A glutamine stands out on the helical face of glutaredoxin, the target here: it is a polar residue beside a hydrophobic patch, and both contacting helices of the starting 85-residue minibinder hydrogen-bond to it.

Target sequence: MLKLYTKSNCPNCLQLKNVLSNHSISFEIIEDEKELMRVGSKSRIMSAPILEINEKYYSYQDFNNFIEIFSQILLKNSK

Starting binder: NNGPGGESELEIAIKLSLLRSMLNFLKRFVKKVTSPSDLRDIAQGARMHRNFLRRLRRKATPEQQAEADELLRMARDILEEVAAQ

Predicted structure:
Amino acid sequence: MLKLYTKSNCPNCLQLKNVLSNHSISFEIIEDEKELMRVGSKSRIMSAPILEINEKYYSYQDFNNFIEIFSQILLKNSK
Amino acid sequence: NNGPGGESELEIAIKLSLLRSMLNFLKRFVKKVTSPSDLRDIAQGARMHRNFLRRLRRKATPEQQAEADELLRMARDILEEVAAQ
């Protein structure tokens, strides 16, 4: 299950929410600053958004990883 | 047609679709923001998308290269819009 940790006033968060929705990628949005800080401390990612999949965490700056992850999910769903 | 250990045509098409969606968002958003930090984020995003598109283009079919070139022009236009503000 994909989890997206976000905060308000976050252009990258809005972009990812829009893209995931437009491609019907199932995800849980966690817009909670306490949870963002908890996950950020645990993963050592100090910026929003943070993407979680299978207990692994990725920053927006890991853009190549984001695209590879999203594309593999979509490829799998195409059967 | 893909290279050794390379991406399939379908995988490239999926990535192009994702990049289009990302750039479409930035194109709309750049017209709405005034904050210097938001403009920097948009420019940084557009550059990251451009760099990924350049790499993806090298693996693509001629038809997919035309699509990638369209998206590269979109990224350039976003960067020019940021610079104009």

That glutamine is the target's Gln15. Every structure and outcome below comes from computer prediction, with nothing measured at the bench. Each variant is compared with its parent, the best design so far.

## Positions 21, 29 and 49

Q: What happens when the binder has threonine in place of Ser21, glutamine in place of Phe29 and threonine in place of His49?

A: The combination is predicted to be very harmful. In the parent, Ser21 lies against target Val19 and His23, Phe29 covers target Pro11 and Leu14, and His49 hydrogen-bonds to target Gln15. The variant cannot be placed reliably, and no single mutation can be blamed.

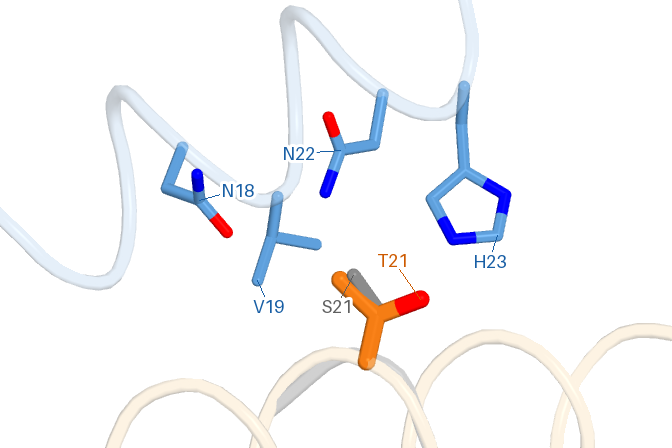
Threonine in place of Ser21, overlaid on the parent's pose near target Val19 and His23, with the old side chain gray, the new one orange and target residues blue. In every panel, a dashed line is a polar contact in that particular model; the text counts only contacts that most of the models share.

## Positions 15, 25 and 49

Q: What about histidine in place of Lys15, tryptophan in place of Phe25 and leucine in place of His49?

A: These are expected to hurt badly. No dependable complex emerges. Losing Lys15's salt bridge to target Glu68 may contribute, as may crowding a larger ring against target Leu14, Gln15 and Asn18.

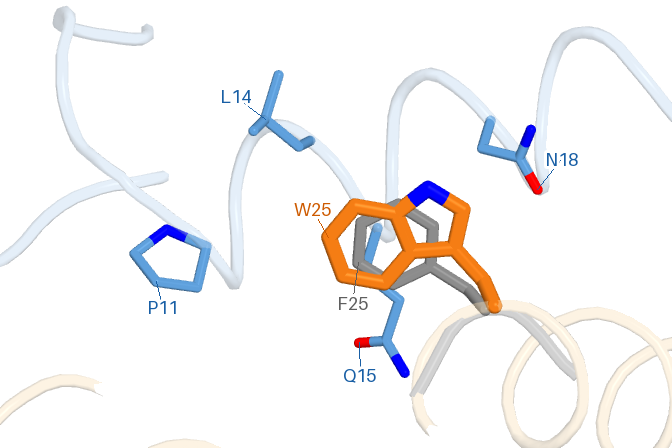
Tryptophan in place of Phe25, overlaid on the parent's pose near target Leu14, Gln15 and Asn18.

## Position 38

Q: How does leucine in place of Asp38 fare?

A: It is predicted to be very harmful. Asp38 rests against target Pro11, whereas the variant has no trustworthy placement. One possibility is that the aspartate also stabilizes the start of the binder's second helix, where negative charge is generally favorable.

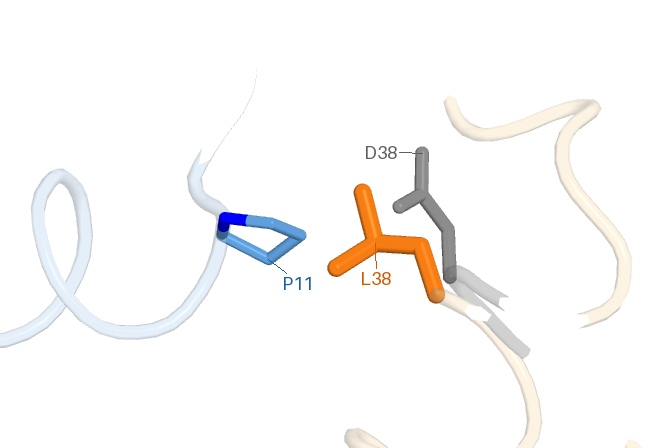
Leucine in place of Asp38, overlaid on the parent's pose beside target Pro11.

## Position 21

Q: What does glutamine in place of Ser21 do?

A: This mutation is expected to hurt considerably. Glutamine gains a hydrogen bond to target His23 but gives up serine's contact with target Val19. The close fit of a small side chain may be worth more here than the added bond.

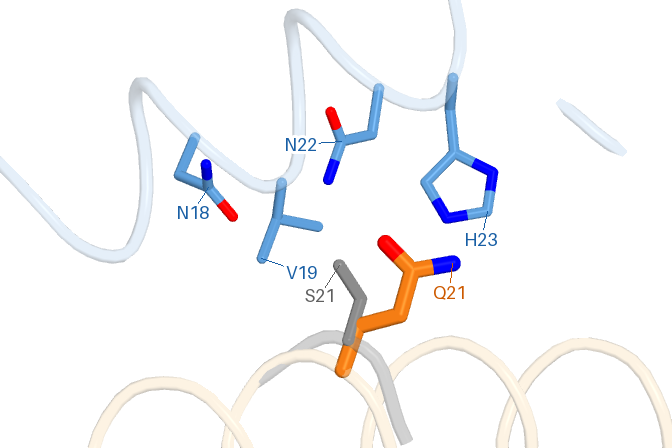
Glutamine in place of Ser21, near target Val19 and His23.

## Position 18

Q: What follows from phenylalanine in place of Leu18?

A: A harmful effect is predicted. The ring keeps leucine's contacts with target His23, Phe70 and Leu74 and reaches target Val19, Ile25 and Ile67, but leaves target Ser71. Binder Met22 also loses target Phe70, suggesting that the extra bulk disturbs neighboring packing.

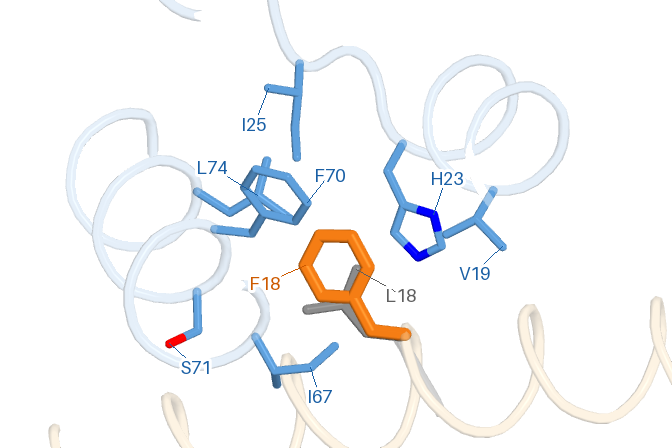
Phenylalanine in place of Leu18, among target His23, Ile25, Phe70 and Leu74.

## Positions 10, 14 and 52

Q: What if phenylalanine goes in place of Leu10, and leucine in place of both Ile14 and Phe52?

A: The set is predicted to be harmless but brings no gain, so the parent stays. Phe10 adds target Ser78 to its contact with Leu75, Leu14 loses target Ser71, and Leu52 trades target Asn64 for Phe63. Binder Arg55 loses its hydrogen bond to target Asn64. These hydrophobic swaps may each be tolerated, or their effects may cancel.

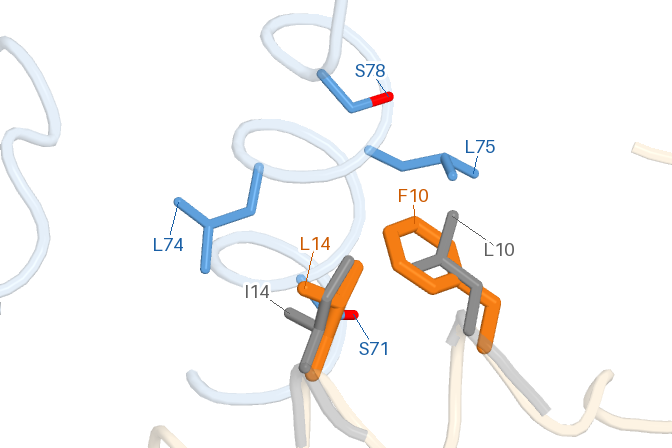
Leucine in place of Ile14 and phenylalanine in place of Leu10, near target Leu74, Leu75 and Ser78.

## Position 25

Q: How does the binder respond to asparagine in place of Phe25?

A: The change is expected to hurt greatly. Asparagine hydrogen-bonds to the backbone of target Gln15 but lacks the ring's reach to target Leu14 and Asn18. Binder Leu19, Met22 and Asp38 also lose contacts, so the ring probably helps seat the wider interface.

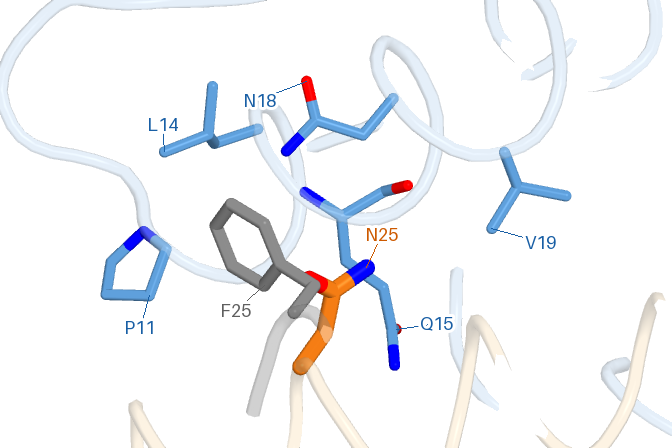
Asparagine in place of Phe25, near target Leu14, Gln15 and Asn18.

## Positions 17, 21 and 22

Q: What comes of glutamate in place of Ser17, asparagine in place of Ser21 and leucine in place of Met22?

A: Together they are predicted to be harmful. Position 17 still only grazes target His23, and Asn21 adds target Asn22. Leu22 loses methionine's contacts with target Ile67 and Phe70 and its backbone hydrogen bond to target Gln15. Leucine's shorter reach is a plausible cause, though it is not tested alone.

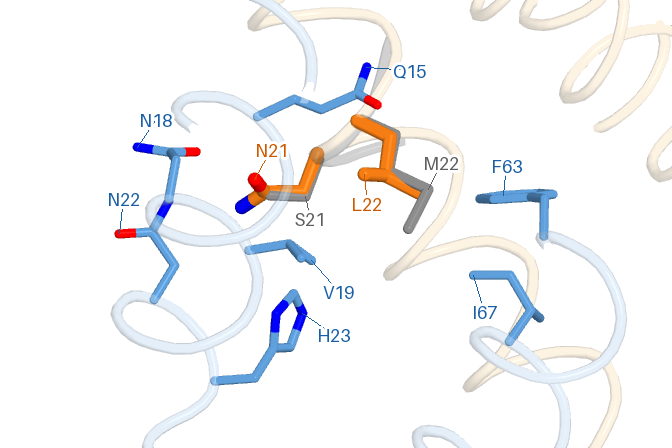
Leucine in place of Met22 and asparagine in place of Ser21, near target Gln15, Val19, Asn22 and Phe63.

## Position 45

Q: What does serine in place of Gly45 do?

A: It is predicted to be helpful, and this variant becomes the parent. Glycine hardly reaches target Tyr60, while serine sits against that ring and hydrogen-bonds to both target Tyr60 and Gln15. Its small hydroxyl appears to fill a polar gap, and replacing glycine may also steady the helix.

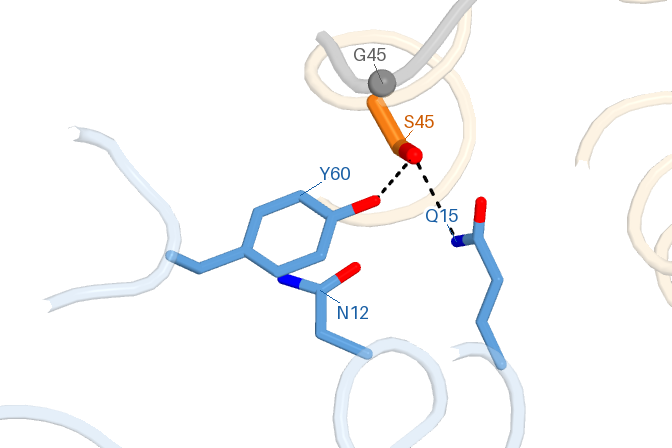
Serine in place of Gly45, near target Asn12, Gln15 and Tyr60.

## Positions 21, 29 and 41

Q: What about alanine in place of Ser21, tyrosine in place of Phe29 and isoleucine in place of Asp41?

A: This trio is expected to hurt severely. In the parent, Ser21 meets target His23, Phe29 covers target Pro11 and Leu14, and Asp41 skims target Pro11 and Asn12. The variant's placement is too uncertain for contacts to explain the loss.

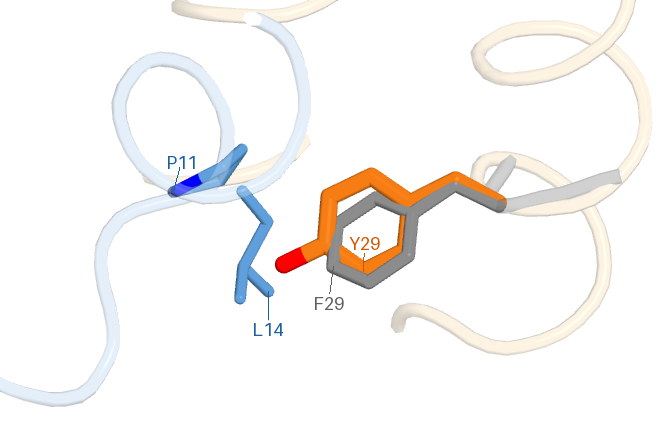
Tyrosine in place of Phe29, overlaid on the parent's pose near target Pro11 and Leu14.

## Positions 15, 19 and 52

Q: How do glutamate in place of Lys15, phenylalanine in place of Leu19 and tyrosine in place of Phe52 fare?

A: They are predicted to be harmful. The salt bridge from position 15 to target Glu68 disappears, position 19 shifts from target Phe63 to Ile67, and Tyr52 also leaves target Phe63. Binder Glu11 loses its hydrogen bond to target Gln72. Charge repulsion and poorer packing could both contribute.

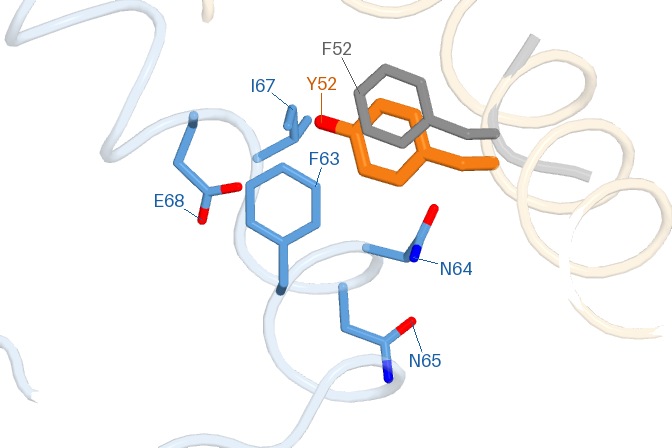
Tyrosine in place of Phe52, near target Phe63, Asn64 and Ile67.

## Positions 18, 22 and 52

Q: What happens with tyrosine in place of Leu18, tryptophan in place of Met22 and glutamine in place of Phe52?

A: A very harmful result is predicted, with no convincing bound arrangement. Between them, the original side chains cover the hydrophobic patch around target Val19, Phe63, Ile67 and Phe70. Larger rings may overfill it, and glutamine probably covers it poorly.

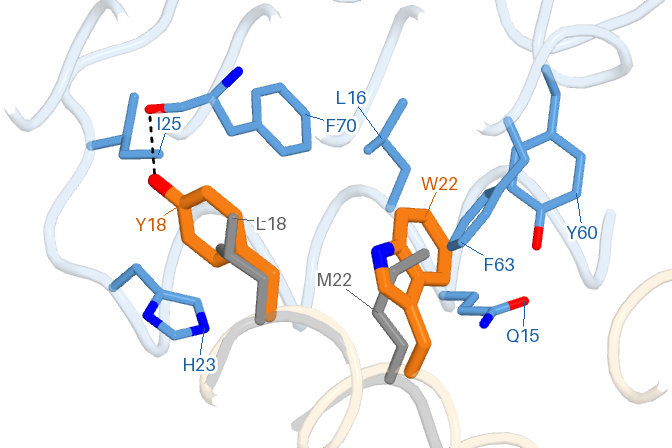
Tryptophan in place of Met22 and tyrosine in place of Leu18, near target Gln15, His23, Phe63 and Phe70.

## Position 48

Q: What is the effect of phenylalanine in place of Met48?

A: It is expected to hurt. Both side chains touch target Tyr60, Gln61 and Phe63, so the contacts do not explain the difference. Flexible methionine may simply mold to this surface better.

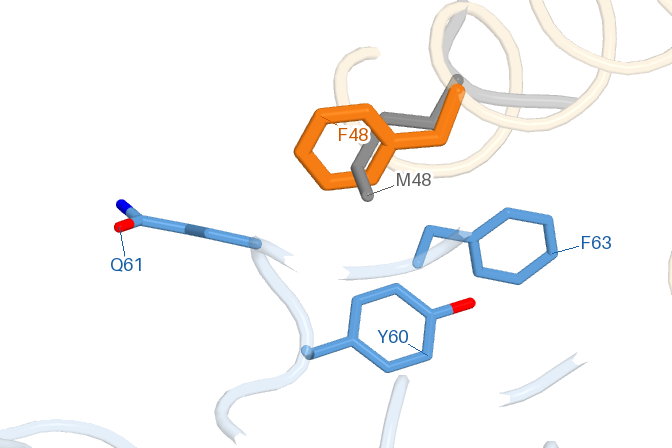
Phenylalanine in place of Met48, beside target Tyr60, Gln61 and Phe63.

## Position 18 revisited

Q: How does methionine in place of Leu18 compare?

A: It is predicted to be very harmful. Methionine retains all of leucine's partners and adds target Val19 and Ile67. As with phenylalanine here, touching more residues brings no benefit, which suggests that leucine's compact, branched shape matters.

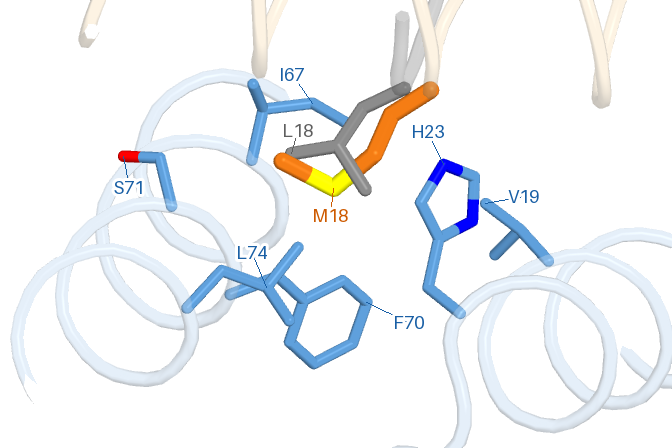
Methionine in place of Leu18, among target Val19, His23, Ile67 and Phe70.

## Position 42

Q: What follows from asparagine in place of Ile42?

A: The mutation is expected to hurt badly. Isoleucine makes no consistent target contact, and asparagine only brushes target Pro11, so the interface offers little explanation. Ile42 may instead support the binder's own fold.

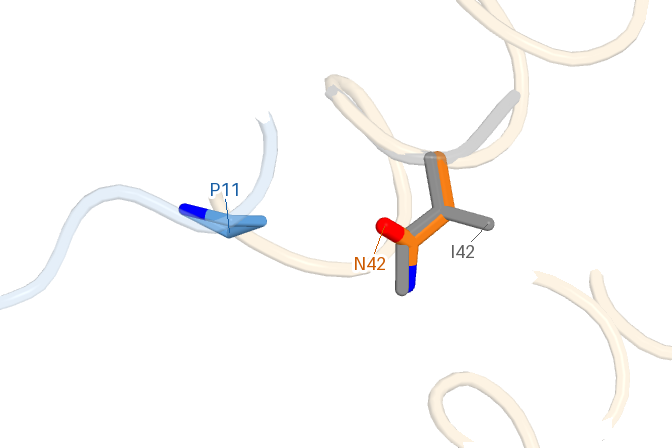
Asparagine in place of Ile42, near target Pro11.

## Position 45 revisited

Q: What does histidine in place of Ser45 do?

A: It is predicted to be strongly harmful. Histidine touches target Asn12 and Tyr60 but loses serine's hydrogen bonds. Binder Leu26, Phe29 and Asp38 come away from target Gln15, Leu14 and Pro11, respectively, as though the ring wedges the surfaces apart.

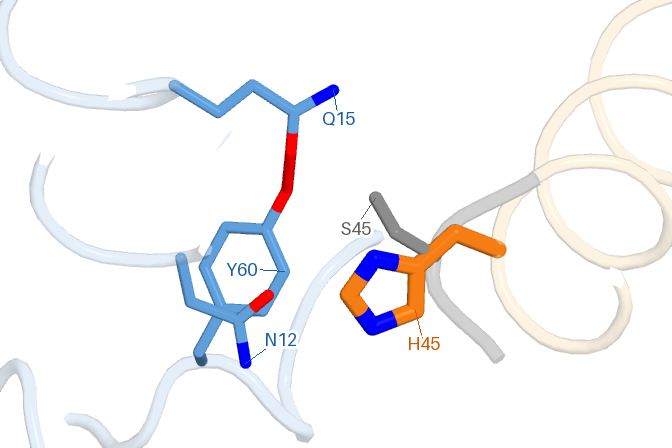
Histidine in place of Ser45, near target Asn12, Gln15 and Tyr60.

## Positions 23, 25 and 38

Q: What about alanine in place of Leu23, leucine in place of Phe25 and asparagine in place of Asp38?

A: These are expected to hurt greatly, and the complex becomes uncertain. Leu23 has no lasting target contact, while Phe25 and Asp38 lie along the stretch from target Pro11 to Asn18. Both of those binder positions are sensitive when mutated alone, but their shares here are unknown.

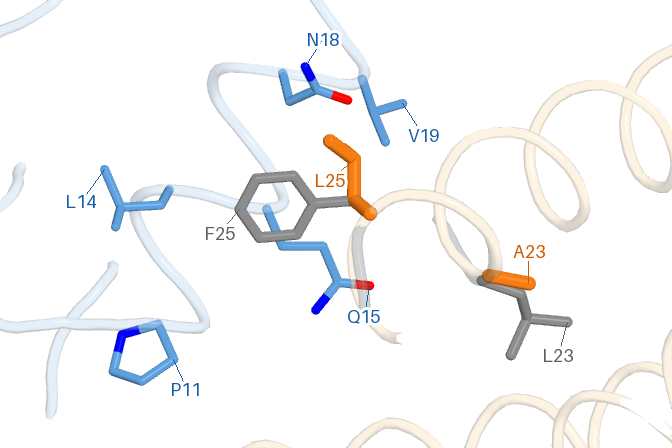
Leucine in place of Phe25 and alanine in place of Leu23, overlaid on the parent's pose near target Leu14, Gln15 and Asn18.

## Position 41

Q: How does tyrosine in place of Asp41 fare?

A: A very harmful effect is predicted. Tyrosine presses against target Pro11 and Asn12, which aspartate only skims, but binder Ser45 loses both its hydrogen bond and its packing with target Tyr60. The new contacts seem to displace more valuable ones.

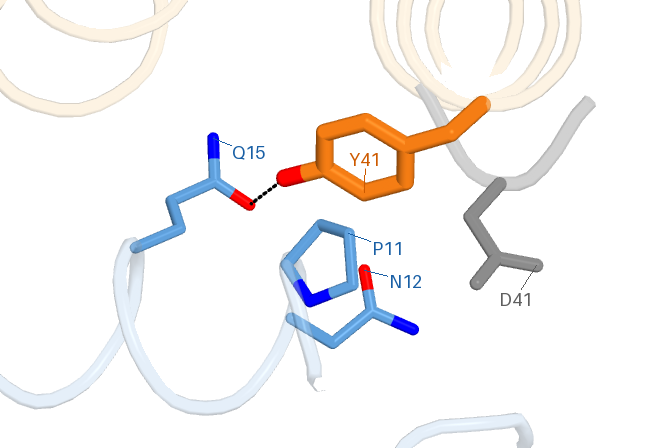
Tyrosine in place of Asp41, near target Pro11, Asn12 and Gln15.

## Positions 35, 49 and 58

Q: What happens with alanine in place of Ser35, threonine in place of His49 and proline in place of Arg58?

A: The combination is expected to help, and all three mutations are kept. Positions 35 and 58 make no regular target contact before or after. Thr49 gives up histidine's hydrogen bond to target Gln15 and now only grazes target Phe63, while binder Ser21 regains target Val19 and binder Met22 reaches target Leu16.

A smaller residue at 49 may let the first helix settle closer. However, Thr49 also appears in the very harmful first variant and is never tested alone, so the credit belongs to the set.

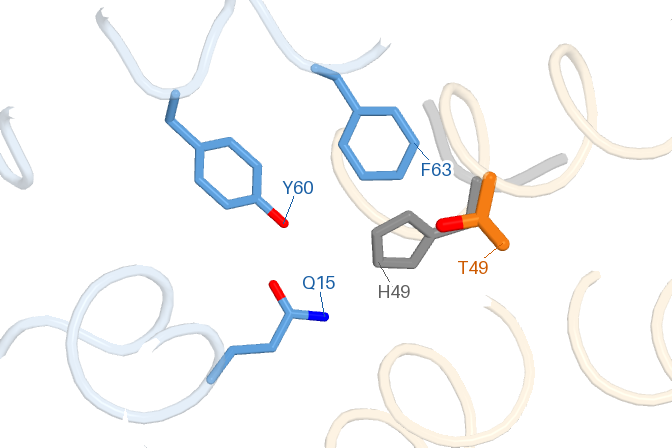
Threonine in place of His49, near target Gln15, Tyr60 and Phe63.

## What this target wants

The best design carries Ala35, Ser45, Thr49 and Pro58, and is predicted to be far better than the start.

Final binder: NNGPGGESELEIAIKLSLLRSMLNFLKRFVKKVTAPSDLRDIAQSARMTRNFLRRLRPKATPEQQAEADELLRMARDILEEVAAQ

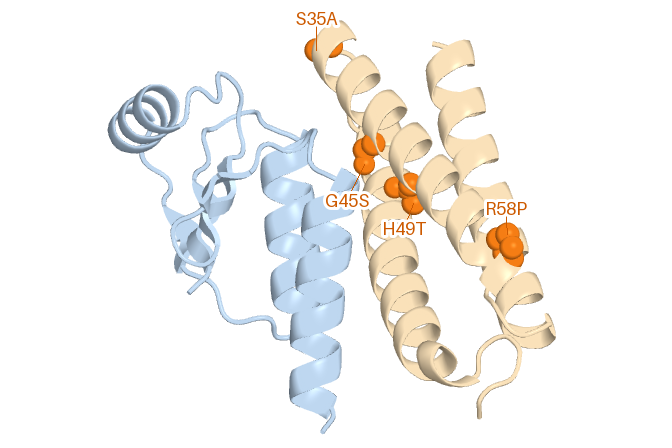
The final complex, with the target pale blue, the binder pale orange and side chains that differ from the start as orange spheres.

The predictions favor a closely fitted hydrophobic center. On the binder's first helix, that means branched Leu18 against target Phe70 and Leu74, flexible Met22 against target Val19 and Phe63, and aromatic Phe25 over target Leu14 and Gln15, with Phe29 alongside. The second helix adds flexible Met48 and a hydrophobic residue at 52 near target Phe63. Positions 10, 14 and 52 accept a joint hydrophobic swap.

Among polar residues, the predictions favor a small hydrogen-bonding serine at 45 between target Gln15 and Tyr60, a small side chain at 21, aspartate at 38 and a positive charge at 15 facing target Glu68. The evidence for binder positions 15, 22, 29 and 52 comes only from combined mutations and is less certain.

The changes to avoid, on these predictions, are bulky rings at 41, 45 and 48, replacements for Leu18, and a small polar residue in place of Phe25 or Ile42. An added contact or hydrogen bond is unlikely to help if it disturbs the fit around it.